A helical tyrosine, offering both an aromatic face and a hydrogen-bonding hydroxyl, stands out at this site, one turn from a phenylalanine. The target is an HTH araC/xylS-type domain-containing protein from Lachnoclostridium sp. An181.

Target sequence: MKIEDIAEKLHITCRYLSKLFLKHMNMTLLAYTNVFRMNQAIKLMADPSLTLTEIAALVGMNDSQHFSKLFKSTIGSCPNDYRRTLTVEHLQL

Starting 94-residue minibinder: SEKIIKKIKKYKKKFEKLEKKLQSYSLEEQLENAEKTEKIIMEAAKYVKKIDKLIAIAEKDSKIKKKLKDLGFDSEKAQLFLIFNLYNLLAFSQ

In silico complex, binder last:
Amino acid sequence: MKIEDIAEKLHITCRYLSKLFLKHMNMTLLAYTNVFRMNQAIKLMADPSLTLTEIAALVGMNDSQHFSKLFKSTIGSCPNDYRRTLTVEHLQL
Amino acid sequence: SEKIIKKIKKYKKKFEKLEKKLQSYSLEEQLENAEKTEKIIMEAAKYVKKIDKLIAIAEKDSKIKKKLKDLGFDSEKAQLFLIFNLYNLLAFSQ
């Protein structure tokens, strides 16, 4: 969960971990994790039985409002609009 | 000196086997087997640490340094791979 826990388990310092990630990914570990979570949410959107609130919980976010803000900042549109686009593209005529 | 290079090659091969095993699992499969997956990550990290120690010794000798460069082990990328896998495992296991 926390960066300190990861560094401890891998027997590296938090400073080395943060430096390494920033150097190679050009972003913080937290920012990278948020991108990963949003991509997982997109995969879950393909399941029509899942609400956006349920999808937010499945990617580790209890606050659907926070999820929506993060999704928009990461993906570029709000989750409802993005999901609507996937449905239209899937029904492409 | 050649003994150091031989040890690094051995540990690199062991790391690569564990890396391929982790890459063969989807995130969902890793989460369903979280304890096993974490043990694989930690074992792989042990080999990276062993390699790093041997590299530090080997870099003191210019003859070995050239052979070490030819091995092509990127310790930073290996560590990034393990950081990514462990963080996602722990972040999504709840």

All structures and outcomes here are computed, and no affinity is measured. Mutations are always in the binder, and each trial builds on the running best, initially the starting design.

## Trial 1: position 86

Leu86→Asn makes a helix 5 residue polar. The starting design has no reliable pose, so leucine's partners are unknown. In this binder, the mutation is predicted to leave binding about the same. The pose remains uncertain, and Leu86 stays.

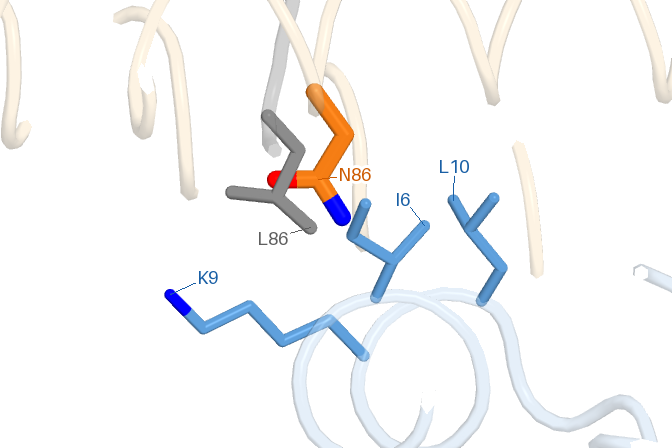
Leu86→Asn near target Ile6, Lys9 and Leu10, with the old side chain gray, the new one orange and target residues blue. Each close-up shows one of several predicted models, with close polar atoms joined by dashes; the discussion ignores those that don't recur across predictions.

## Trial 2: position 83

Ile83→Gln alters the same helix, again with no known contacts. Predicted consequence: weakened binding. Neither pose is trustworthy, so a need for hydrophobicity here is only a guess. Ile83 stays.

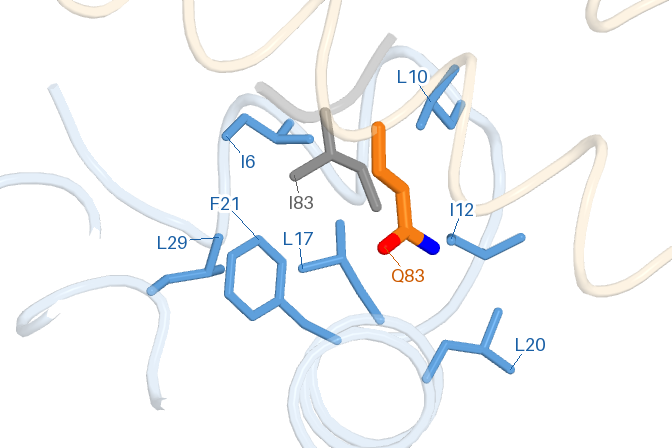
Ile83→Gln near target Leu10, Ile12, Leu17 and Leu20.

## Trial 3: positions 90 and 91

Leu90→Phe + Ala91→Leu enlarges two helix 5 residues whose partners are also unknown. One would expect this variant to bind more tightly than the running best. A credible pose emerges, with Phe90 against target Met1 and Leu91 against target Tyr32 and Phe36. The added hydrophobic surface probably anchors the helix, though neither mutation can be credited alone. Both carry forward.

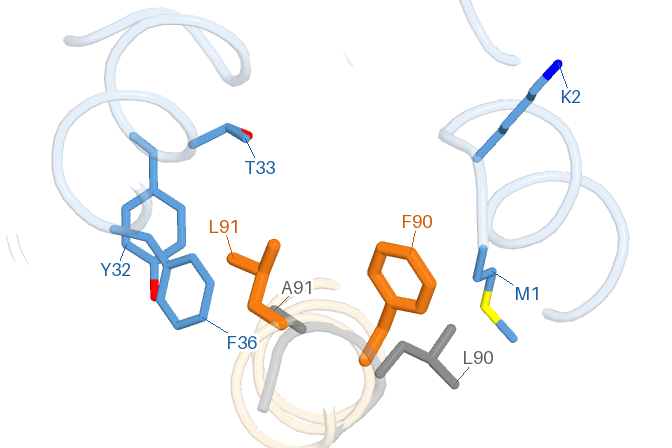
Leu90→Phe + Ala91→Leu near target Met1, Tyr32 and Phe36, with the old binder laid onto the new pose.

## Trial 4: position 90

Phe90→Tyr adds a hydroxyl to the ring touching target Met1. In this binder, it makes little difference to predicted binding. Tyrosine keeps that contact, suggesting that either ring serves. Phe90 stays.

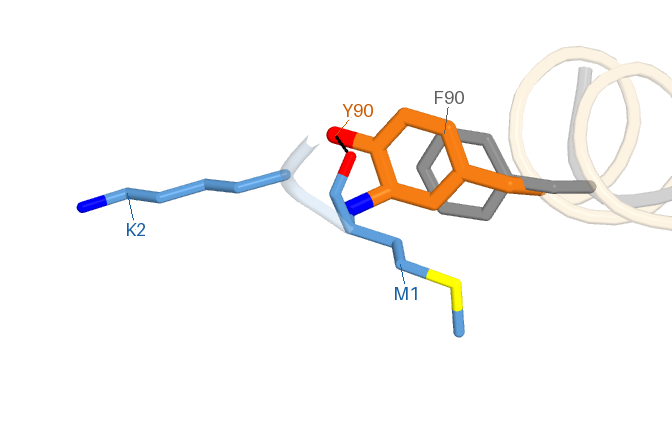
Phe90→Tyr beside target Met1 and Lys2.

## Trial 5: positions 42 and 76

Met42→Trp + Glu76→Phe introduces two aromatics. Met42, in helix 3, rests on target Lys9. Glu76, in helix 5, touches target Leu20, forms a salt bridge with Lys23 and hydrogen-bonds to His24. Predicted consequence: greatly weakened binding. No dependable pose remains, and either ring could be responsible. Both are dropped.

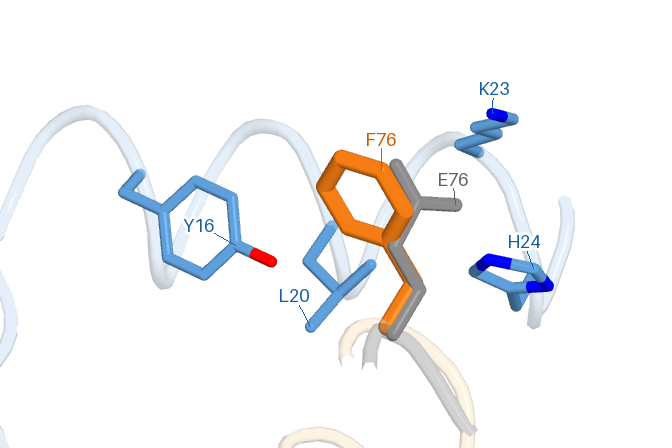
Glu76→Phe overlaid on the earlier pose, near target Leu20, Lys23 and His24.

## Trial 6: positions 88 and 90

Asn88→Gln + Phe90→Lys changes a hydrogen-bond partner of target Tyr32 and the ring on target Met1. One would expect this variant to bind more weakly than the running best. Its pose is uncertain. Trading a ring for a charge seems the harsher change, but the effects are not separated. Neither is kept.

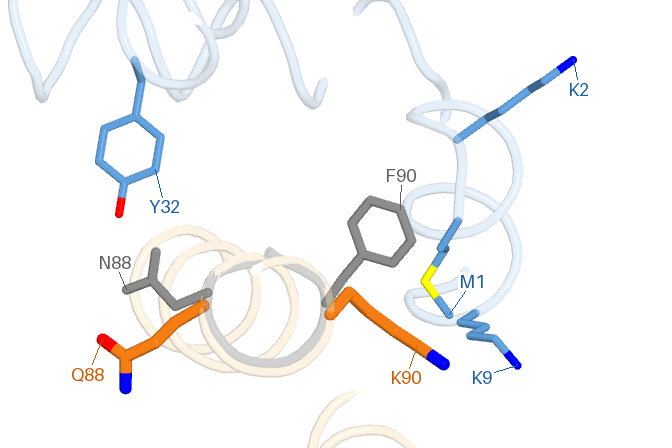
Asn88→Gln + Phe90→Lys overlaid on the earlier pose, near target Met1, Lys9 and Tyr32.

## Trial 7: position 84

Phe84→His changes a helix 5 ring nestled against target Phe21, Met25 and Tyr32. In this binder, it is predicted to reduce binding. Histidine hydrogen-bonds to Tyr32 but loses the packing, apparently a poor trade on this greasy patch. Phe84 stays.

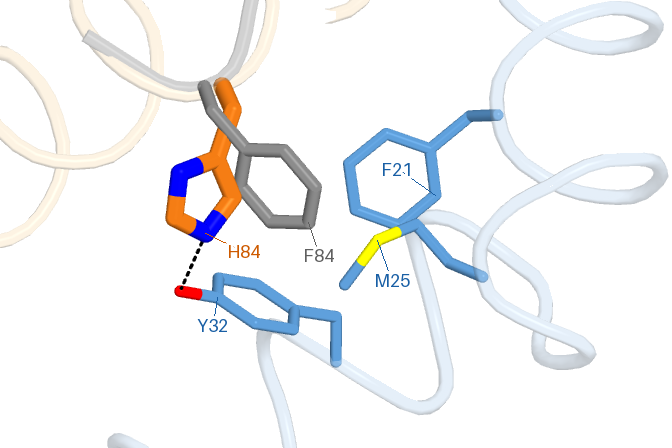
Phe84→His beside target Phe21, Met25 and Tyr32.

## Trial 8: positions 45, 84 and 94

Ala45→Leu + Phe84→Glu + Gln94→Glu changes a helix 3 contact with target Leu10, that same ring, and a terminal residue with no steady partner. Predicted consequence: greatly weakened binding. The pose becomes unreliable. A charge on the hydrophobic patch is a plausible cause, although the other mutations may contribute. All are dropped.

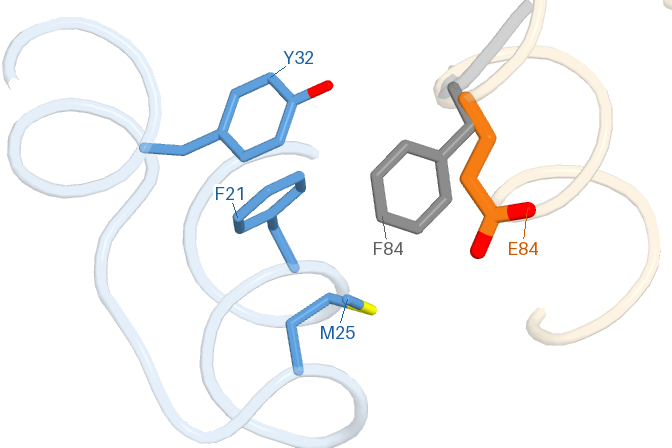
Phe84→Glu overlaid on the earlier pose, near target Phe21, Met25 and Tyr32.

## Trial 9: position 76

Glu76→Leu replaces the acid that meets target Leu20, Lys23 and His24. One would expect this variant to bind far more weakly than the running best. This mutation alone leaves the pose unresolved, suggesting that a bulky hydrophobic side chain suits this partly polar edge poorly. Glu76 stays.

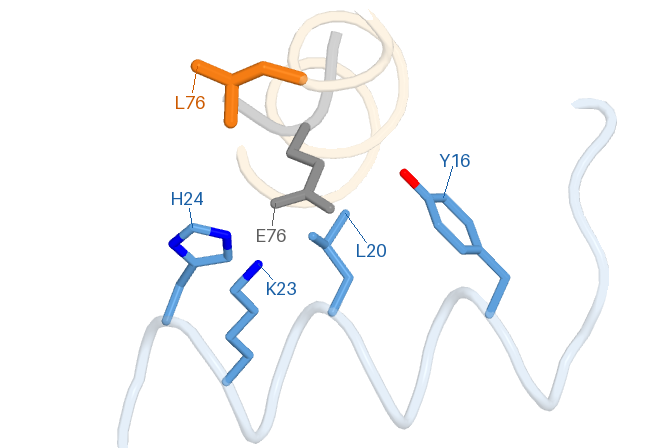
Glu76→Leu overlaid on the earlier pose, near target Leu20, Lys23 and His24.

## Trial 10: position 86

Leu86→Ser shrinks a residue now seen against target Ile6, Lys9 and Leu10. In this binder, predicted binding is essentially unaltered. Serine only grazes Ile6, so leucine's contacts appear dispensable. Leu86 nevertheless stays.

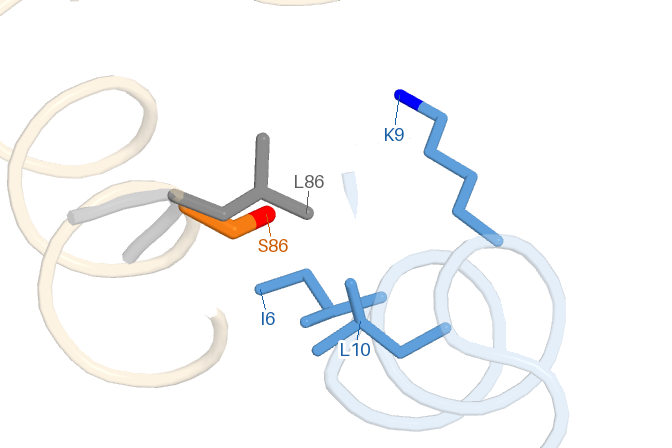
Leu86→Ser beside target Ile6, Lys9 and Leu10.

## Trial 11: positions 76 and 83

Glu76→Tyr + Ile83→Trp replaces the salt-bridging acid and an isoleucine tucked against target Leu10, Ile12 and Leu17. Predicted consequence: greatly weakened binding. There is no convincing pose. Tryptophan may overfill its hollow, but the ring at 76 could also explain the result. Neither is kept.

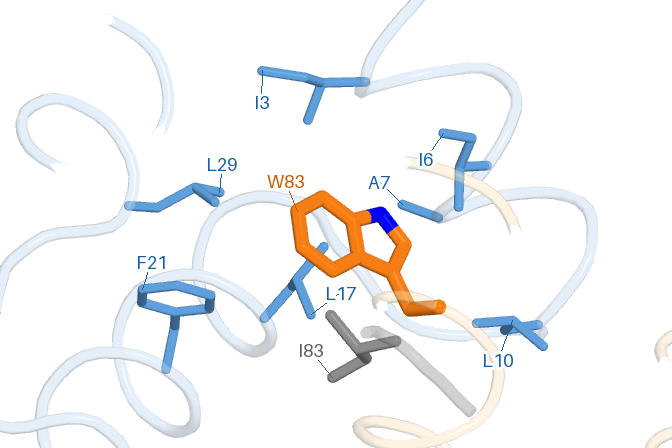
Ile83→Trp among target Ile6, Leu10, Leu17 and Phe21.

## Trial 12: position 80

Leu80→Phe enlarges a helix 5 residue touching target His24. One would expect this variant to bind far more tightly than the running best. The ring reaches target Phe21 and Met25 as well, probably covering hydrophobic surface that leucine misses. Binder Ile83 gains target Leu20, while helix 3 loses some packing and Glu76 loses its hydrogen bond. Phe80 carries forward.

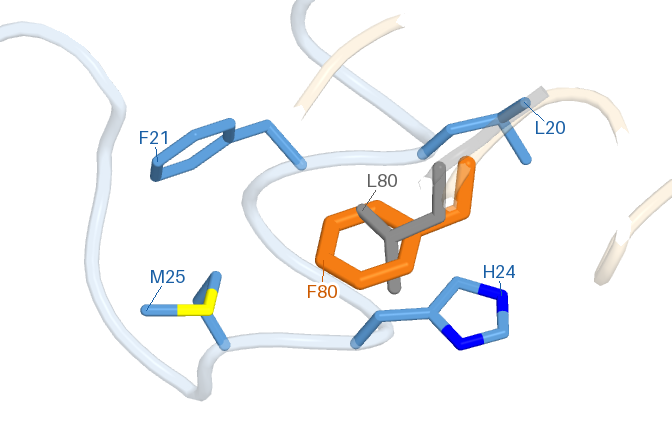
Leu80→Phe beside target Phe21, His24 and Met25.

## Trial 13: positions 5, 76 and 92

Ile5→Glu + Glu76→Pro + Phe92→Asn changes a helix 1 residue without steady target contact, the acid paired with target Lys23, and a helix 5 ring on target Phe36. In this binder, the combination is predicted to leave binding about the same. Asn92 still touches Phe36, while Pro76 only brushes target Tyr16, Leu20 and His24. The salt bridge thus seems dispensable here, perhaps because compact proline suits the start of a helix. None is kept.

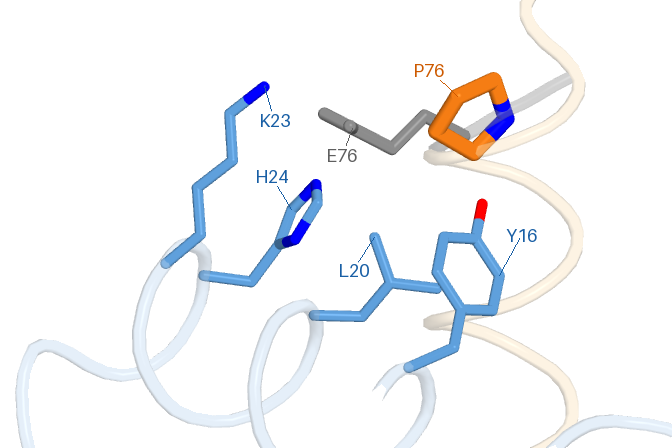
Glu76→Pro near target Tyr16, Leu20, Lys23 and His24.

## Trial 14: positions 79 and 82

Gln79→Phe + Leu82→Phe adds two rings to helix 5. Gln79 skims target Leu10, Ile12 and Leu20, and Leu82 rests on Leu10. Predicted consequence: greatly weakened binding. Phe79 meets Ile12, but Phe82 has no steady partner, and binder Ile83 loses Ile12 and Leu20. The rings may unseat the helix despite new contacts elsewhere. Both are dropped.

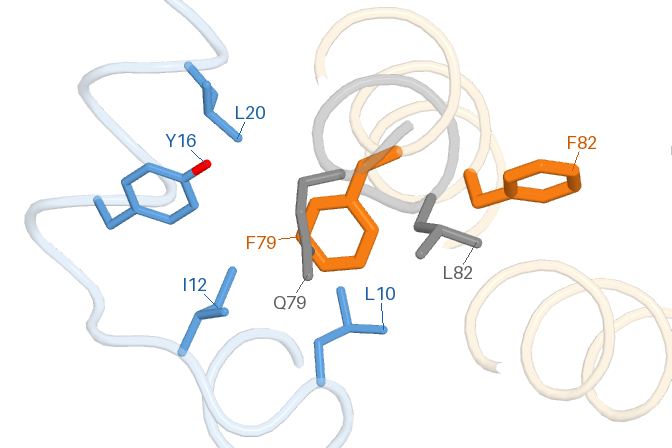
Gln79→Phe + Leu82→Phe near target Leu10, Ile12 and Leu20.

## Trial 15: positions 45 and 76

Ala45→Ile + Glu76→Met changes a light contact with target Leu10 and the acid against target Leu20 and Lys23. One would expect this variant to bind far more weakly than the running best. Ile45 packs against Leu10 and Met76 against Leu20, but the salt bridge goes. Binder Ile83 again loses target Ile12 and Leu20, hinting that the pair disturbs the central packing. Neither is kept.

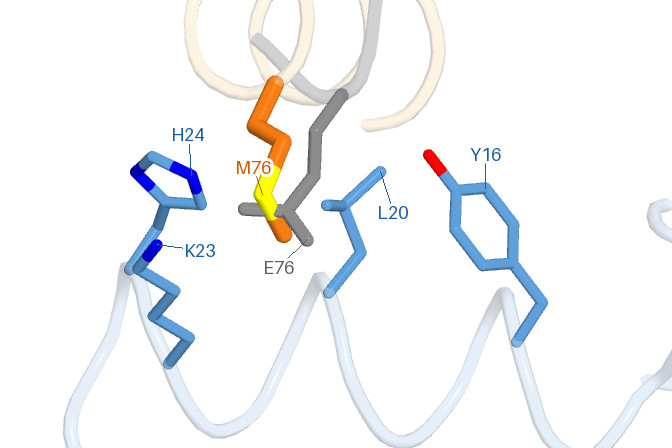
Glu76→Met near target Leu20, Lys23 and His24.

## Trial 16: position 55

Ile55→Met changes a helix 3 residue with no steady target partner. In this binder, it has little effect on predicted binding. Methionine also stays clear of the target, which probably explains why, although binder Met42 picks up target Leu10. Ile55 stays.

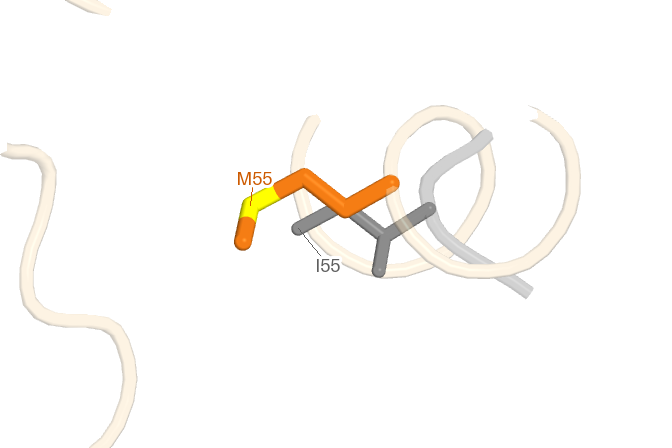
Ile55→Met, with no target residue close enough to draw.

## Trial 17: positions 87, 88 and 92

Tyr87→Val + Asn88→Gln + Phe92→Asn alters helix 5. Tyr87 touches target Ile6, Leu29 and Tyr32 and hydrogen-bonds to Thr33. Asn88 hydrogen-bonds to target Tyr32, and Phe92 rests on target Phe36. Predicted consequence: strengthened binding. Val87 meets Phe21, Leu29 and Tyr32, while Gln88 keeps the hydrogen bond and Asn92 still touches Phe36. The smaller valine may let the helix settle better, but no mutation is isolated. All three carry forward.

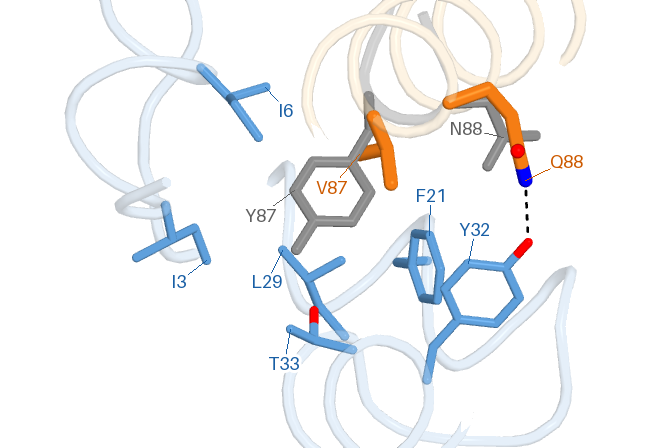
Tyr87→Val + Asn88→Gln near target Phe21, Leu29, Tyr32 and Thr33.

## What this target wants

The best design overall carries Leu80→Phe + Tyr87→Val + Asn88→Gln + Leu90→Phe + Ala91→Leu + Phe92→Asn. It has a confidently modelled interface and is predicted to bind far better than the start.

Final sequence: SEKIIKKIKKYKKKFEKLEKKLQSYSLEEQLENAEKTEKIIMEAAKYVKKIDKLIAIAEKDSKIKKKLKDLGFDSEKAQFFLIFNLVQLFLNSQ

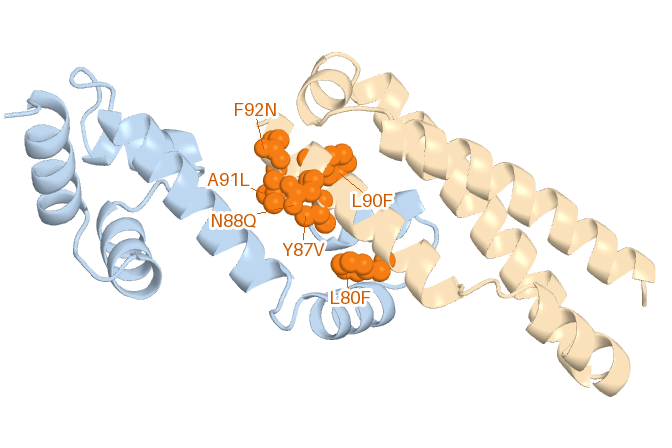
The final complex, with the target pale blue, the binder pale orange and side chains that differ from the start as orange spheres.

The predictions favor a hydrophobic stripe along binder helix 5. Phe80, the clearest single gain, covers target Phe21, His24 and Met25, with Phe84 also on Met25. Aliphatic Ile83 meets target Leu10, Ile12, Leu17 and Leu20, and compact Val87 meets Phe21, Leu29 and Tyr32. Further along, an aromatic at 90 covers target Met1, and Leu91 reaches Tyr32 and Phe36.

Around that stripe, the models place an amide at binder position 88 to hydrogen-bond with target Tyr32, and binder Glu38 and Glu76 in salt bridges with target Lys9 and Lys23, respectively. Position 76 also accepts proline in the combination tried, and 86 and 92 appear tolerant.

The predictions argue against polar replacements at 83 or 84, bulky hydrophobic residues at 76, and paired rings at 79 and 82. Enlarging 42, 45 or 83, or putting lysine at 90, also fares poorly, though each is tested only alongside other mutations.